Nanobody substitutions against a Bacillales 3-ketosteroid-delta-1-dehydrogenase

Target, 3-ketosteroid-delta-1-dehydrogenase from Bacillales (possibly a single domain): MAEERRSIKNYEDTYEMTRSGKIIAKRNGNEKVKKGDPYGFKRVHLYKDGGRNLFNTFELWKETFKDADESEFRGTK

Starting nanobody, numbered sequentially rather than by an antibody scheme: QVQLQESGGGLVQAGGSLRLSCAASGRALSDYSMGWFRQAPGKEREFVAAIDYDGRSTKYVDSVKGRFTISRDNSKNTVYLEMNSLKPEDTAVYYCGASIQLTLQGLGDDWYHYWGQGTQVTVSS

Predicted structure:
């Protein structure tokens, strides 16, 4: 079952987030993982022209899925 | 869920100094980069200063460089703006904001999701 994906604000060409809180690189379709865990990021680096930036993952998810219940997030808070 | 409250504003003569504080509750400020913004009547809110989540990097608008210093004390869950050599054009309501982008490169105002109520700074000639 494919879960809903939405583009990450300001990273619409490069990253999506899933409704459960996984981050997908659009270039190759791969999940970002931390030690094999797609939910292991409390903080996540995202790449954009001119460098990379660090985000709080749960806050980024809330921005991406403003209409979702917080209990749907399976990532690290 | 983070709640921000500014304090330390007031009336000061040109050339004077003030220190603003922004106290946070609900969540640790170490999860955010922090910024100070200001808004004069009838004008848009403008960026003043920012500090990254761990205090290693800062940015300032050109008009305040050398006069204002942003700092943070994560043990007190508080960010500060030390304002020296104040000018009448610094008169504004000052707001602190918390951004979910923890680093400052390319940080736009649209990543500041949490805001305080503001504190008035008035600089008389």
């Amino acid at each position: 079952m494919a879960e809903e994906r939405r583009s990450i604000k300001n990273y619409e060409d490069t990253y999506e987030m899933t409704r459960s809180g996984k981050i997908i690189a659009k270039r190759n379709g791969n999940e970002k993982v931390k030690k094999g865990d797609p939910y292991g990021f409390k903080r996540v680096h995202l790449y954009k022209d001119g460098g990379r930036n660090l985000f709080n993952t749960f806050e980024l998810w809330k921005e991406t899925f403003k209409d979702a219940d917080e209990s749907e997030f399976r990532g690290t808070k | 869920q983070v709640q921000l409250q500014e304090s330390g504003g007031g009336l000061v003569q040109a050339g004077g100094s003030l220190r603003l504080s922004c106290a946070a509750s609900g969540r640790a400020l170490s999860d955010y980069s922090m910024g100070w913004f200001r808004q004069a009547p009838g004008k848009e809110r403008e960026f003043v200063a920012a500090i990254d989540y761990d205090g290693r990097s800062t940015k300032y608008v050109d008009s305040v460089k050398g006069r204002f210093t942003i700092s943070r004390d994560n043990s007190k869950n508080t960010v500060y703006l030390e304002m020296n050599s104040l000018k009448p054009e610094d008169t504004a309501v000052y707001y602190c904001g918390a951004s979910i982008q923890l680093t400052l490169q390319g940080l736009g105002d649209d990543w500041y999701h949490y805001w305080g109520q503001g504190t008035q700074v008035t600089v008389s000639s």

Nothing here was measured: the structures were predicted, and every binding outcome was inferred from them.

1. Q101N and D110E, both in CDR3, improved predicted binding and formed the new baseline. The shorter N101 still hydrogen-bonded to target N53 and lay against N53 and F55. E110 exchanged the aspartate's contacts with target K9, including a salt bridge, for a hydrogen bond to N10, while binder T103 and Q105 settled against target N53. Neither substitution could be credited separately.

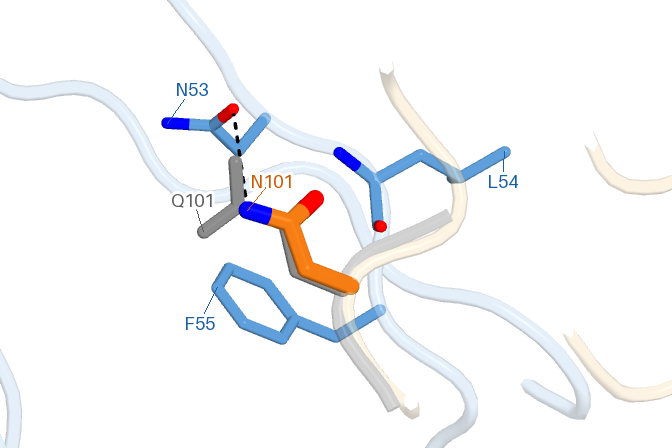
Q101N beside target N53, L54 and F55, with the old side chain gray, the new one orange and target residues blue. Each close-up shows one of several predicted models, with close polar atoms joined by dashes; the text follows the consensus of the predictions, so the two can differ.

2. A28P in CDR1 with H113N in CDR3 was predicted to be deleterious, and the baseline stood. Position 28 had no stable target contact either way, but N113 only grazed target E63, where histidine had rested. Binder E110 also lost its bond to target N10. Proline restricts the backbone and may have disturbed CDR1, though its effect was not isolated.

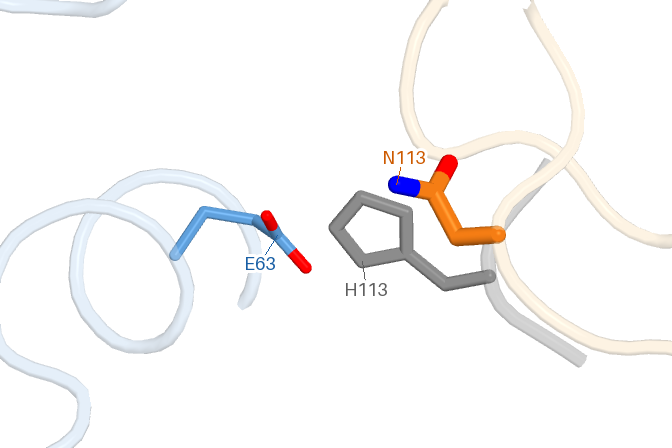
H113N near target E63.

3. Pairing the CDR3 substitutions Q105R and H113N reduced predicted binding, so neither was kept. Glutamine had hydrogen-bonded to target N53, which R105 hardly reached, and contact with target E63 again faded. Binder I100 and T103 lost hydrogen bonds to the target backbone at N56 and L54, suggesting a less well seated loop.

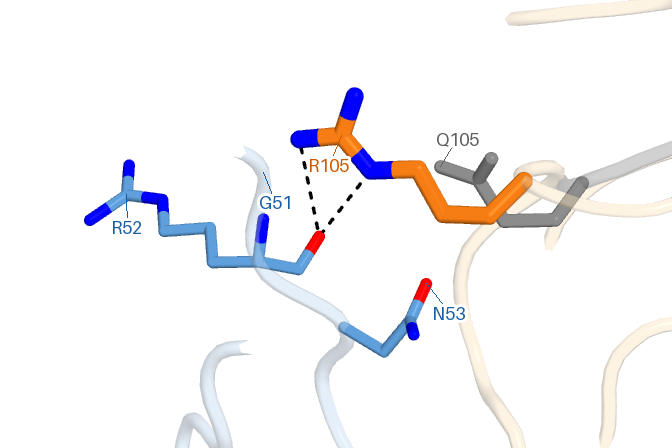
Q105R with target G51, R52 and N53.

4. With D31L in CDR1 and Y114F in CDR3, predicted binding was essentially unchanged, as was the baseline. Leucine gave up the salt bridge that D31 by then made with target K42, and phenylalanine lacked the hydroxyl that had bonded to target E59. Binder I100 gained contact with target F55 and E63, and binder Y53 bonded to target R43, perhaps offsetting the losses.

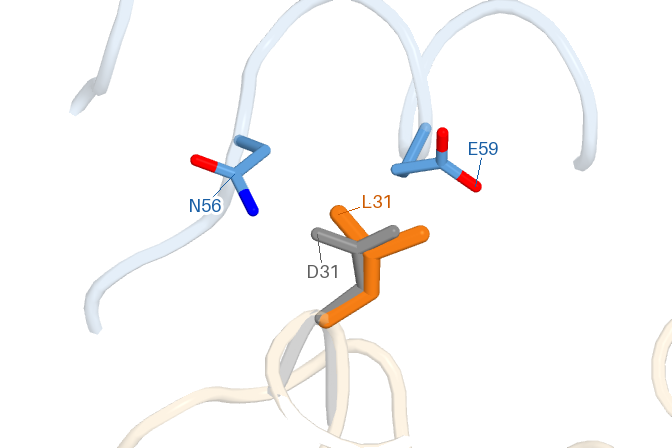
D31L near target N56 and E59, with the old binder laid onto the new pose.

5. The combination of D31L, I100L and H113N was predicted to be beneficial and became the baseline. L31 traded the bridge to target K42 for contact with E59. In CDR3, L100 lost isoleucine's backbone bond to target N56 but spread across F55, E59 and E63, where strand meets helix. N113 only brushed the target, while binder W111 gained target Y11. Leucine's branching may suit this junction, although I100L was never tested alone.

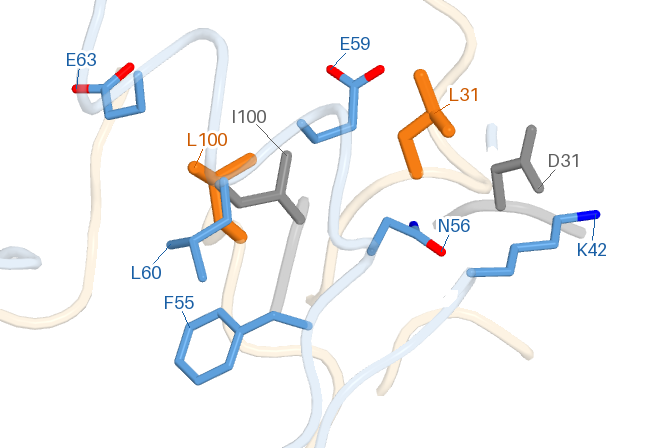
I100L and D31L among target K42, F55, N56, E59, L60 and E63.

6. Predicted binding fell sharply with L31I, N101K and Y112W, which were discarded. The substituted positions kept their contacts: I31 with target E59, K101 with N53 and F55, and W112 marginally with K9. Binder T103, however, lost its hold on target N53. The long, charged lysine may have unsettled this part of CDR3, but the contacts did not fully explain so large a drop.

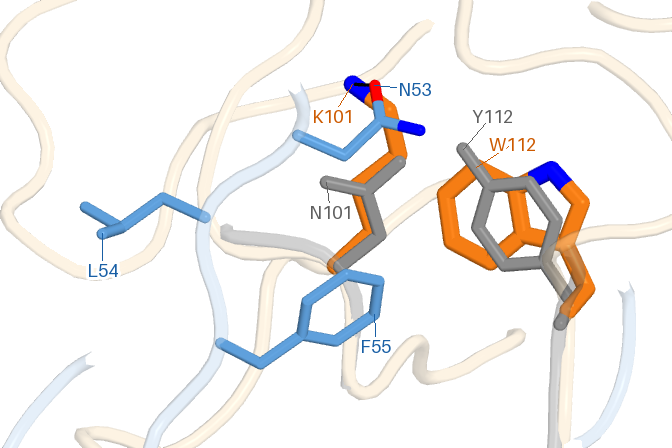
N101K and Y112W, with target N53, L54 and F55.

7. E110N and W111H in CDR3 were predicted to be neutral, leaving the baseline in place. E110 had been bonding through its backbone to target K9 and N10, and N110 retained the N10 bond, which needs no side-chain charge. Histidine surrendered most of tryptophan's contact with target N10, Y11 and K48, so that broad contact appeared dispensable here.

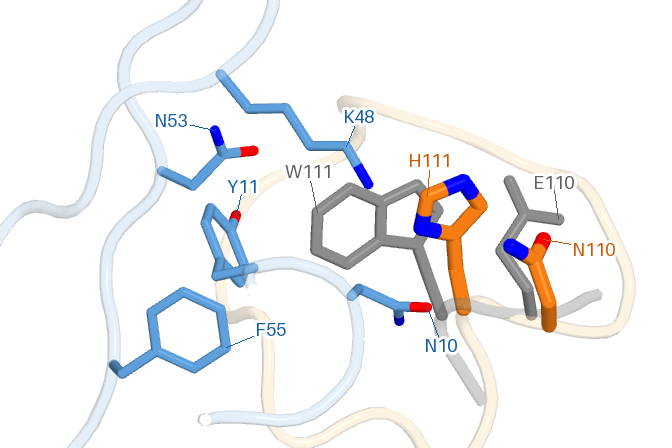
W111H and E110N beside target N10, Y11, K48, N53 and F55.

8. R27N, L31Y and L100F together greatly reduced predicted binding and were dropped. In CDR1, N27 replaced a salt bridge to target E59 with a hydrogen bond, while removing a positive charge near target K62. Y31 and F100 touched the same target residues as the leucines had. The lost bridge or the added aromatic bulk could have been responsible.

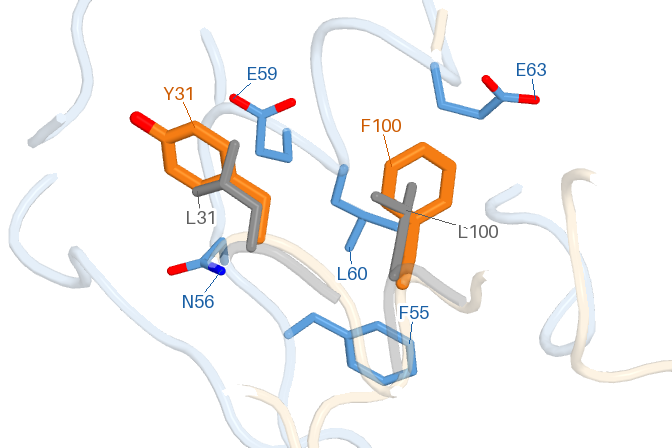
L100F and L31Y with target F55, N56, E59, L60 and E63.

9. L102E with E110R, both in CDR3, was predicted to be strongly deleterious and was not retained. L102 had lain across target R43, L54 and F55. Glutamate kept the backbone pairing with L54 and formed a salt bridge to R43, but left F55, plausibly a poor trade on a partly hydrophobic surface. R110 lost the backbone bond to target K9 and brought a like charge to that region.

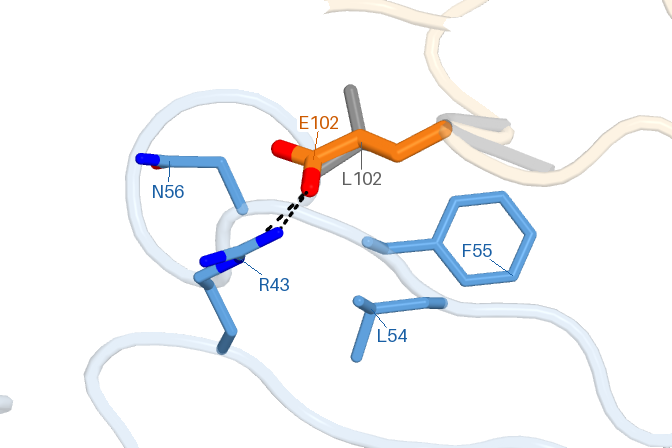
L102E beside target R43, L54, F55 and N56.

10. L100Y and E110D lowered predicted binding substantially, and the baseline held. Tyrosine kept leucine's partners, added target L60 and made a backbone bond to N56. D110, however, had no persistent contact, and binder L31 and W111 came away from target E59 and K48, respectively. The ring may have gained its contacts by displacing the rest of the binder.

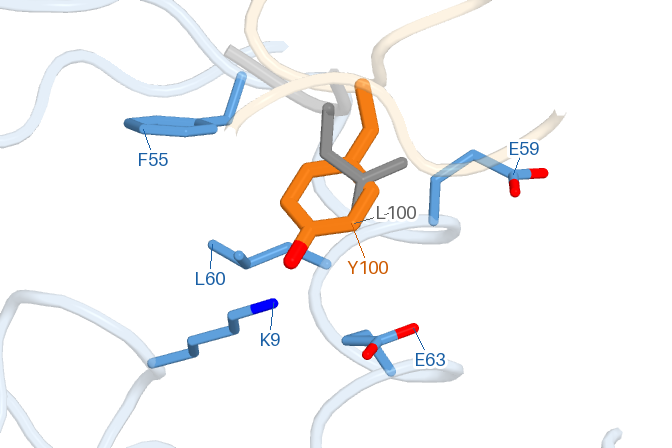
L100Y among target K9, F55, E59, L60 and E63.

11. A large reduction in predicted binding followed L102Q and G106Y in CDR3, and both were set aside. Q102 hydrogen-bonded to target R43 but, like glutamate, lost F55. Y106 reached target K48 and N53 and bonded to the K48 backbone, where glycine had made little contact. Either these gains could not replace leucine's hydrophobic fit, or the loop needed glycine's flexibility.

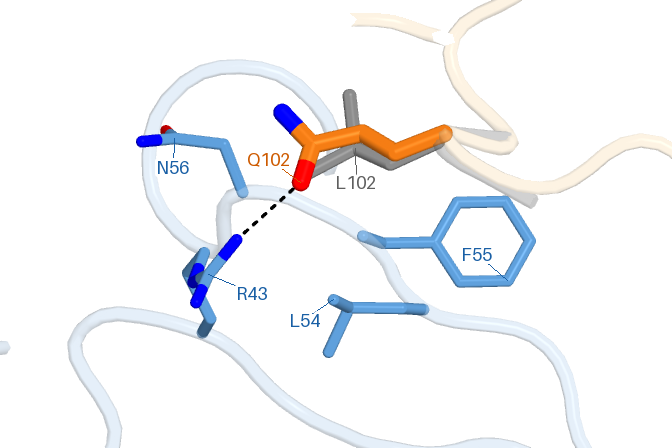
L102Q beside target R43, L54, F55 and N56.

12. L102Y, together with the reversion N113H, was predicted to be highly deleterious and was rejected. Tyrosine lay against target R43, L54 and N56 but missed F55, as did binder L100, and binder T103 lost its bond to target N53. H113 made fuller contact with target K9 and E63. All three replacements of L102 had thus lost F55, suggesting that leucine's shape mattered as well as its hydrophobicity.

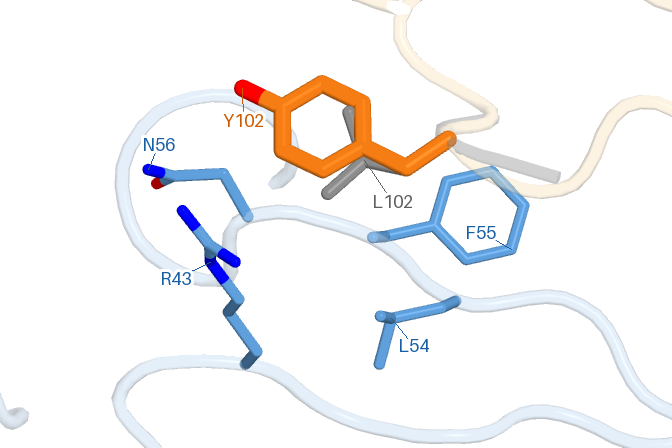
L102Y with target R43, L54, F55 and N56.

13. R27W and N101I reduced predicted binding and were not carried forward. W27 leaned on target K62 in place of the salt bridge to E59. I101 still touched target N53 and F55 but had no amide to bond with N53, and binder T103 lost that residue too. Both substitutions removed a polar interaction, so either could have contributed.

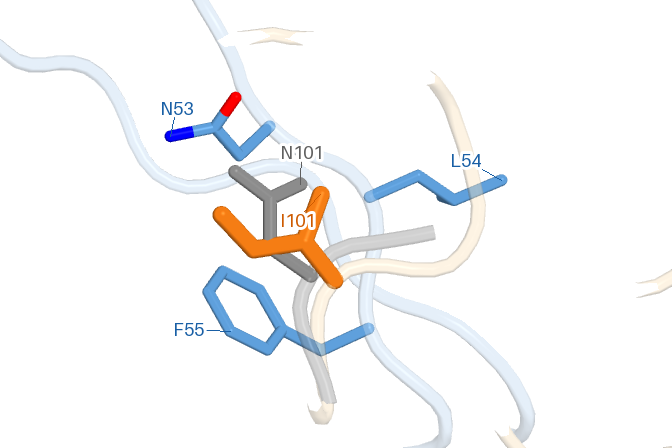
N101I next to target N53, L54 and F55.

14. With L100W and N113H, predicted binding was greatly reduced, and the baseline remained. Tryptophan contacted target F55, L60 and E63 but no longer E59, and H113 found no lasting partner. Binder L31 and Y53 lost their contact with target E59 and bond to R43, respectively. Every design with an aromatic at position 100 had fared much worse, consistent with limited room there, though each carried other substitutions.

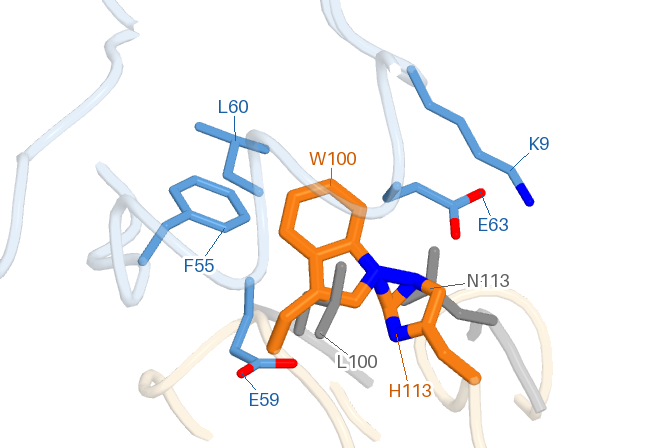
L100W and N113H with target K9, F55, E59, L60 and E63.

15. L31M and Y114G left predicted binding about the same and were not adopted. Methionine preserved contact with target E59 and extended to N56. Glycine abolished the hydrogen bond that Y114 now made to target E63, but binder N113 formed one instead. The ring at 114 therefore seemed to contribute little that could not be replaced.

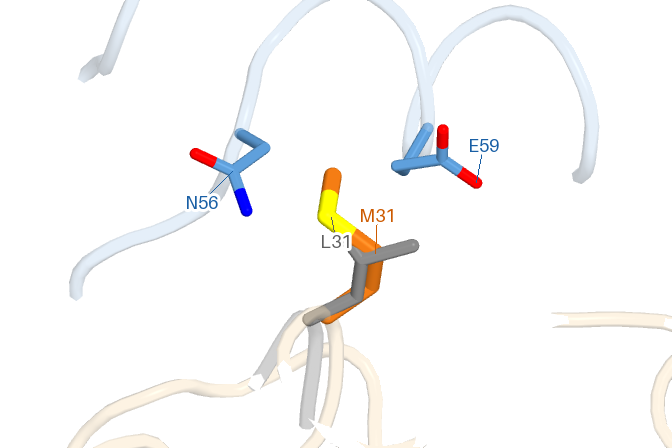
L31M beside target N56 and E59.

16. Q105R with Y114F improved predicted binding, giving a new baseline. Q105 had only skimmed target R52 and N53, whereas arginine lay over G51 and hydrogen-bonded to the backbone of K48 and D49; a guanidinium is well suited to the exposed carbonyls of a turn. F114 gave up the bond to target E63. Arginine was the likelier contributor, though not isolated, and it had not made these bonds in design 3, on a different baseline.

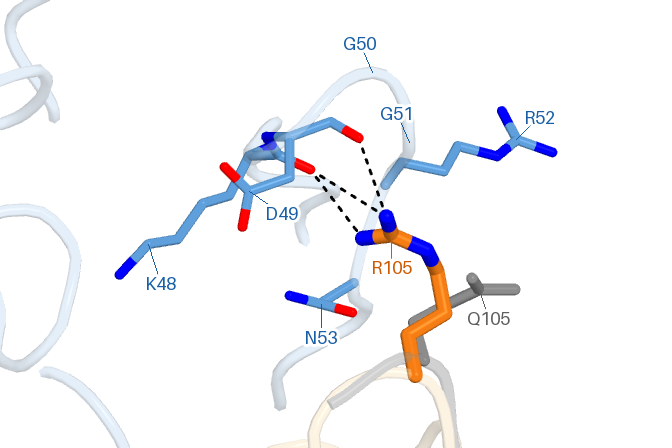
Q105R by the target stretch K48, D49, G50, G51, R52 and N53.

17. W111I and F114S were predicted to be deleterious and were left out. Isoleucine kept only a slight touch on target N10, losing Y11 and K48, and S114 made no stable contact. Binder R105 also lost its bond to target K48, and L100 its contact with F55. Since H111 and G114 had been tolerated earlier, these indirect changes may have mattered more than the lost bulk.

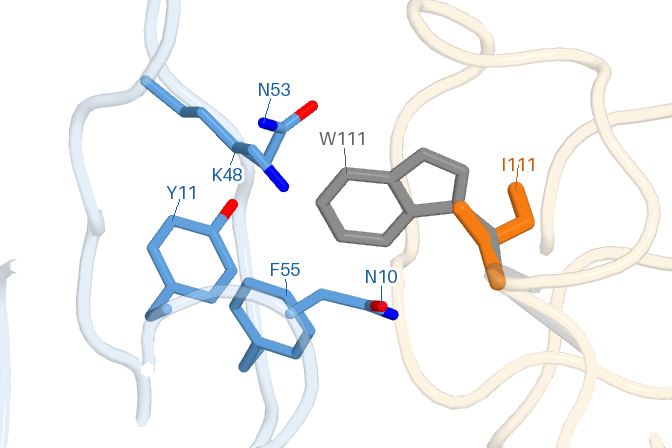
W111I with target N10, Y11, K48, N53 and F55.

18. N101W and E110N reduced predicted binding markedly, so the baseline was retained. Tryptophan reached target N10 and Y11 and hydrogen-bonded to Y11, but lost the bond to N53. Binder Y53 came off target R43, and L100 off F55. N110 kept both backbone bonds and had been tolerated in design 7, which pointed to the bulky indole as the likelier cause.

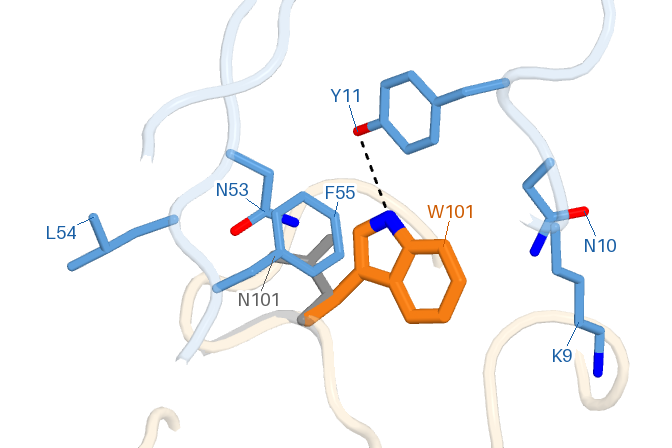
N101W among target K9, N10, Y11, N53, L54 and F55.

19. T103S, Y112M and N113E, all in CDR3, were predicted to be neutral and were not taken up. Serine stayed against target N53 but lost threonine's hydrogen bond to it and contact with L54, while binder N101 also lost its N53 bond. M112 made a backbone bond to target K9, and E113 formed a salt bridge with K9 and rested against E63. Gains at one edge may have balanced losses at the center.

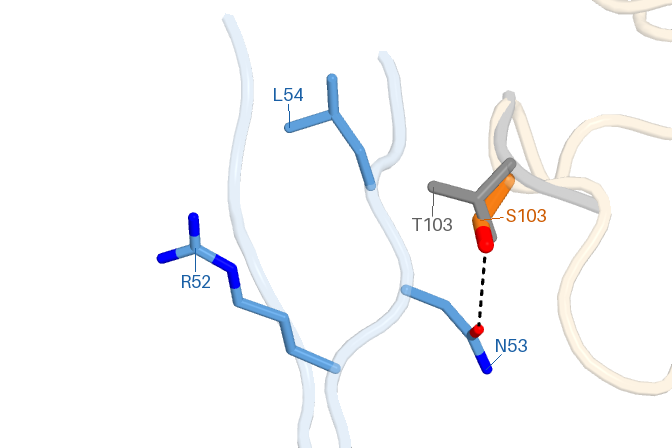
T103S beside target R52, N53 and L54.

Design 16 was the best overall, with a confidently modelled interface and predicted binding far better than at the start. It carried D31L, I100L, Q101N, Q105R, D110E, H113N and Y114F.

Final nanobody: QVQLQESGGGLVQAGGSLRLSCAASGRALSLYSMGWFRQAPGKEREFVAAIDYDGRSTKYVDSVKGRFTISRDNSKNTVYLEMNSLKPEDTAVYYCGASLNLTLRGLGDEWYNFWGQGTQVTVSS

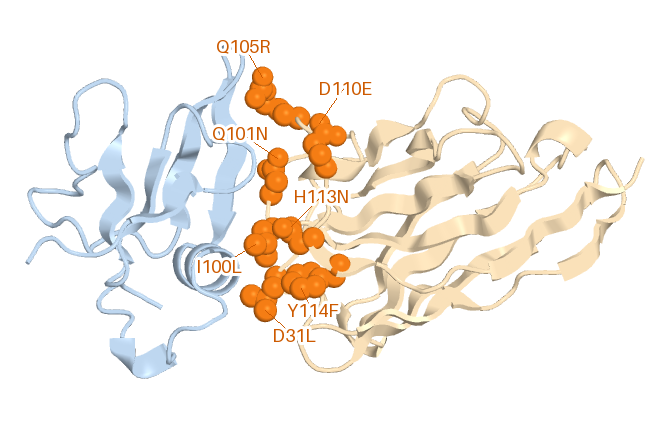
The whole final complex, with the target pale blue, the binder pale orange and side chains that differ from the start as orange spheres.

The predictions favored a CDR3 fitted closely along target N53, L54 and F55, although substitutions always came in groups and individual preferences remain inferences. At its core they favored leucine at binder position 100, between target F55 and the helix bearing E59 and E63, and leucine at 102, against L54 and F55 with its backbone paired to L54. Small polar side chains, N101 and T103, suited target N53, and arginine at 105 suited the backbone of the target K48–G51 turn.

Around that core, the favored design placed binder R27 in a salt bridge with target E59, L31 against the same residue and Y53 against target R43. Binder E110 and W111 met the target K9–Y11 loop, although asparagine and histidine were tolerated there together. Position 31 accepted methionine, and positions 113 and 114 appeared permissive.

The predictions argued against aromatics at 100, polar or aromatic replacements at 102, and long or hydrophobic side chains at 101. Designs lacking R27 also fared worse. Extra contacts, even a new salt bridge, were no sure gain when they came with a poorer fit to target N53 and F55.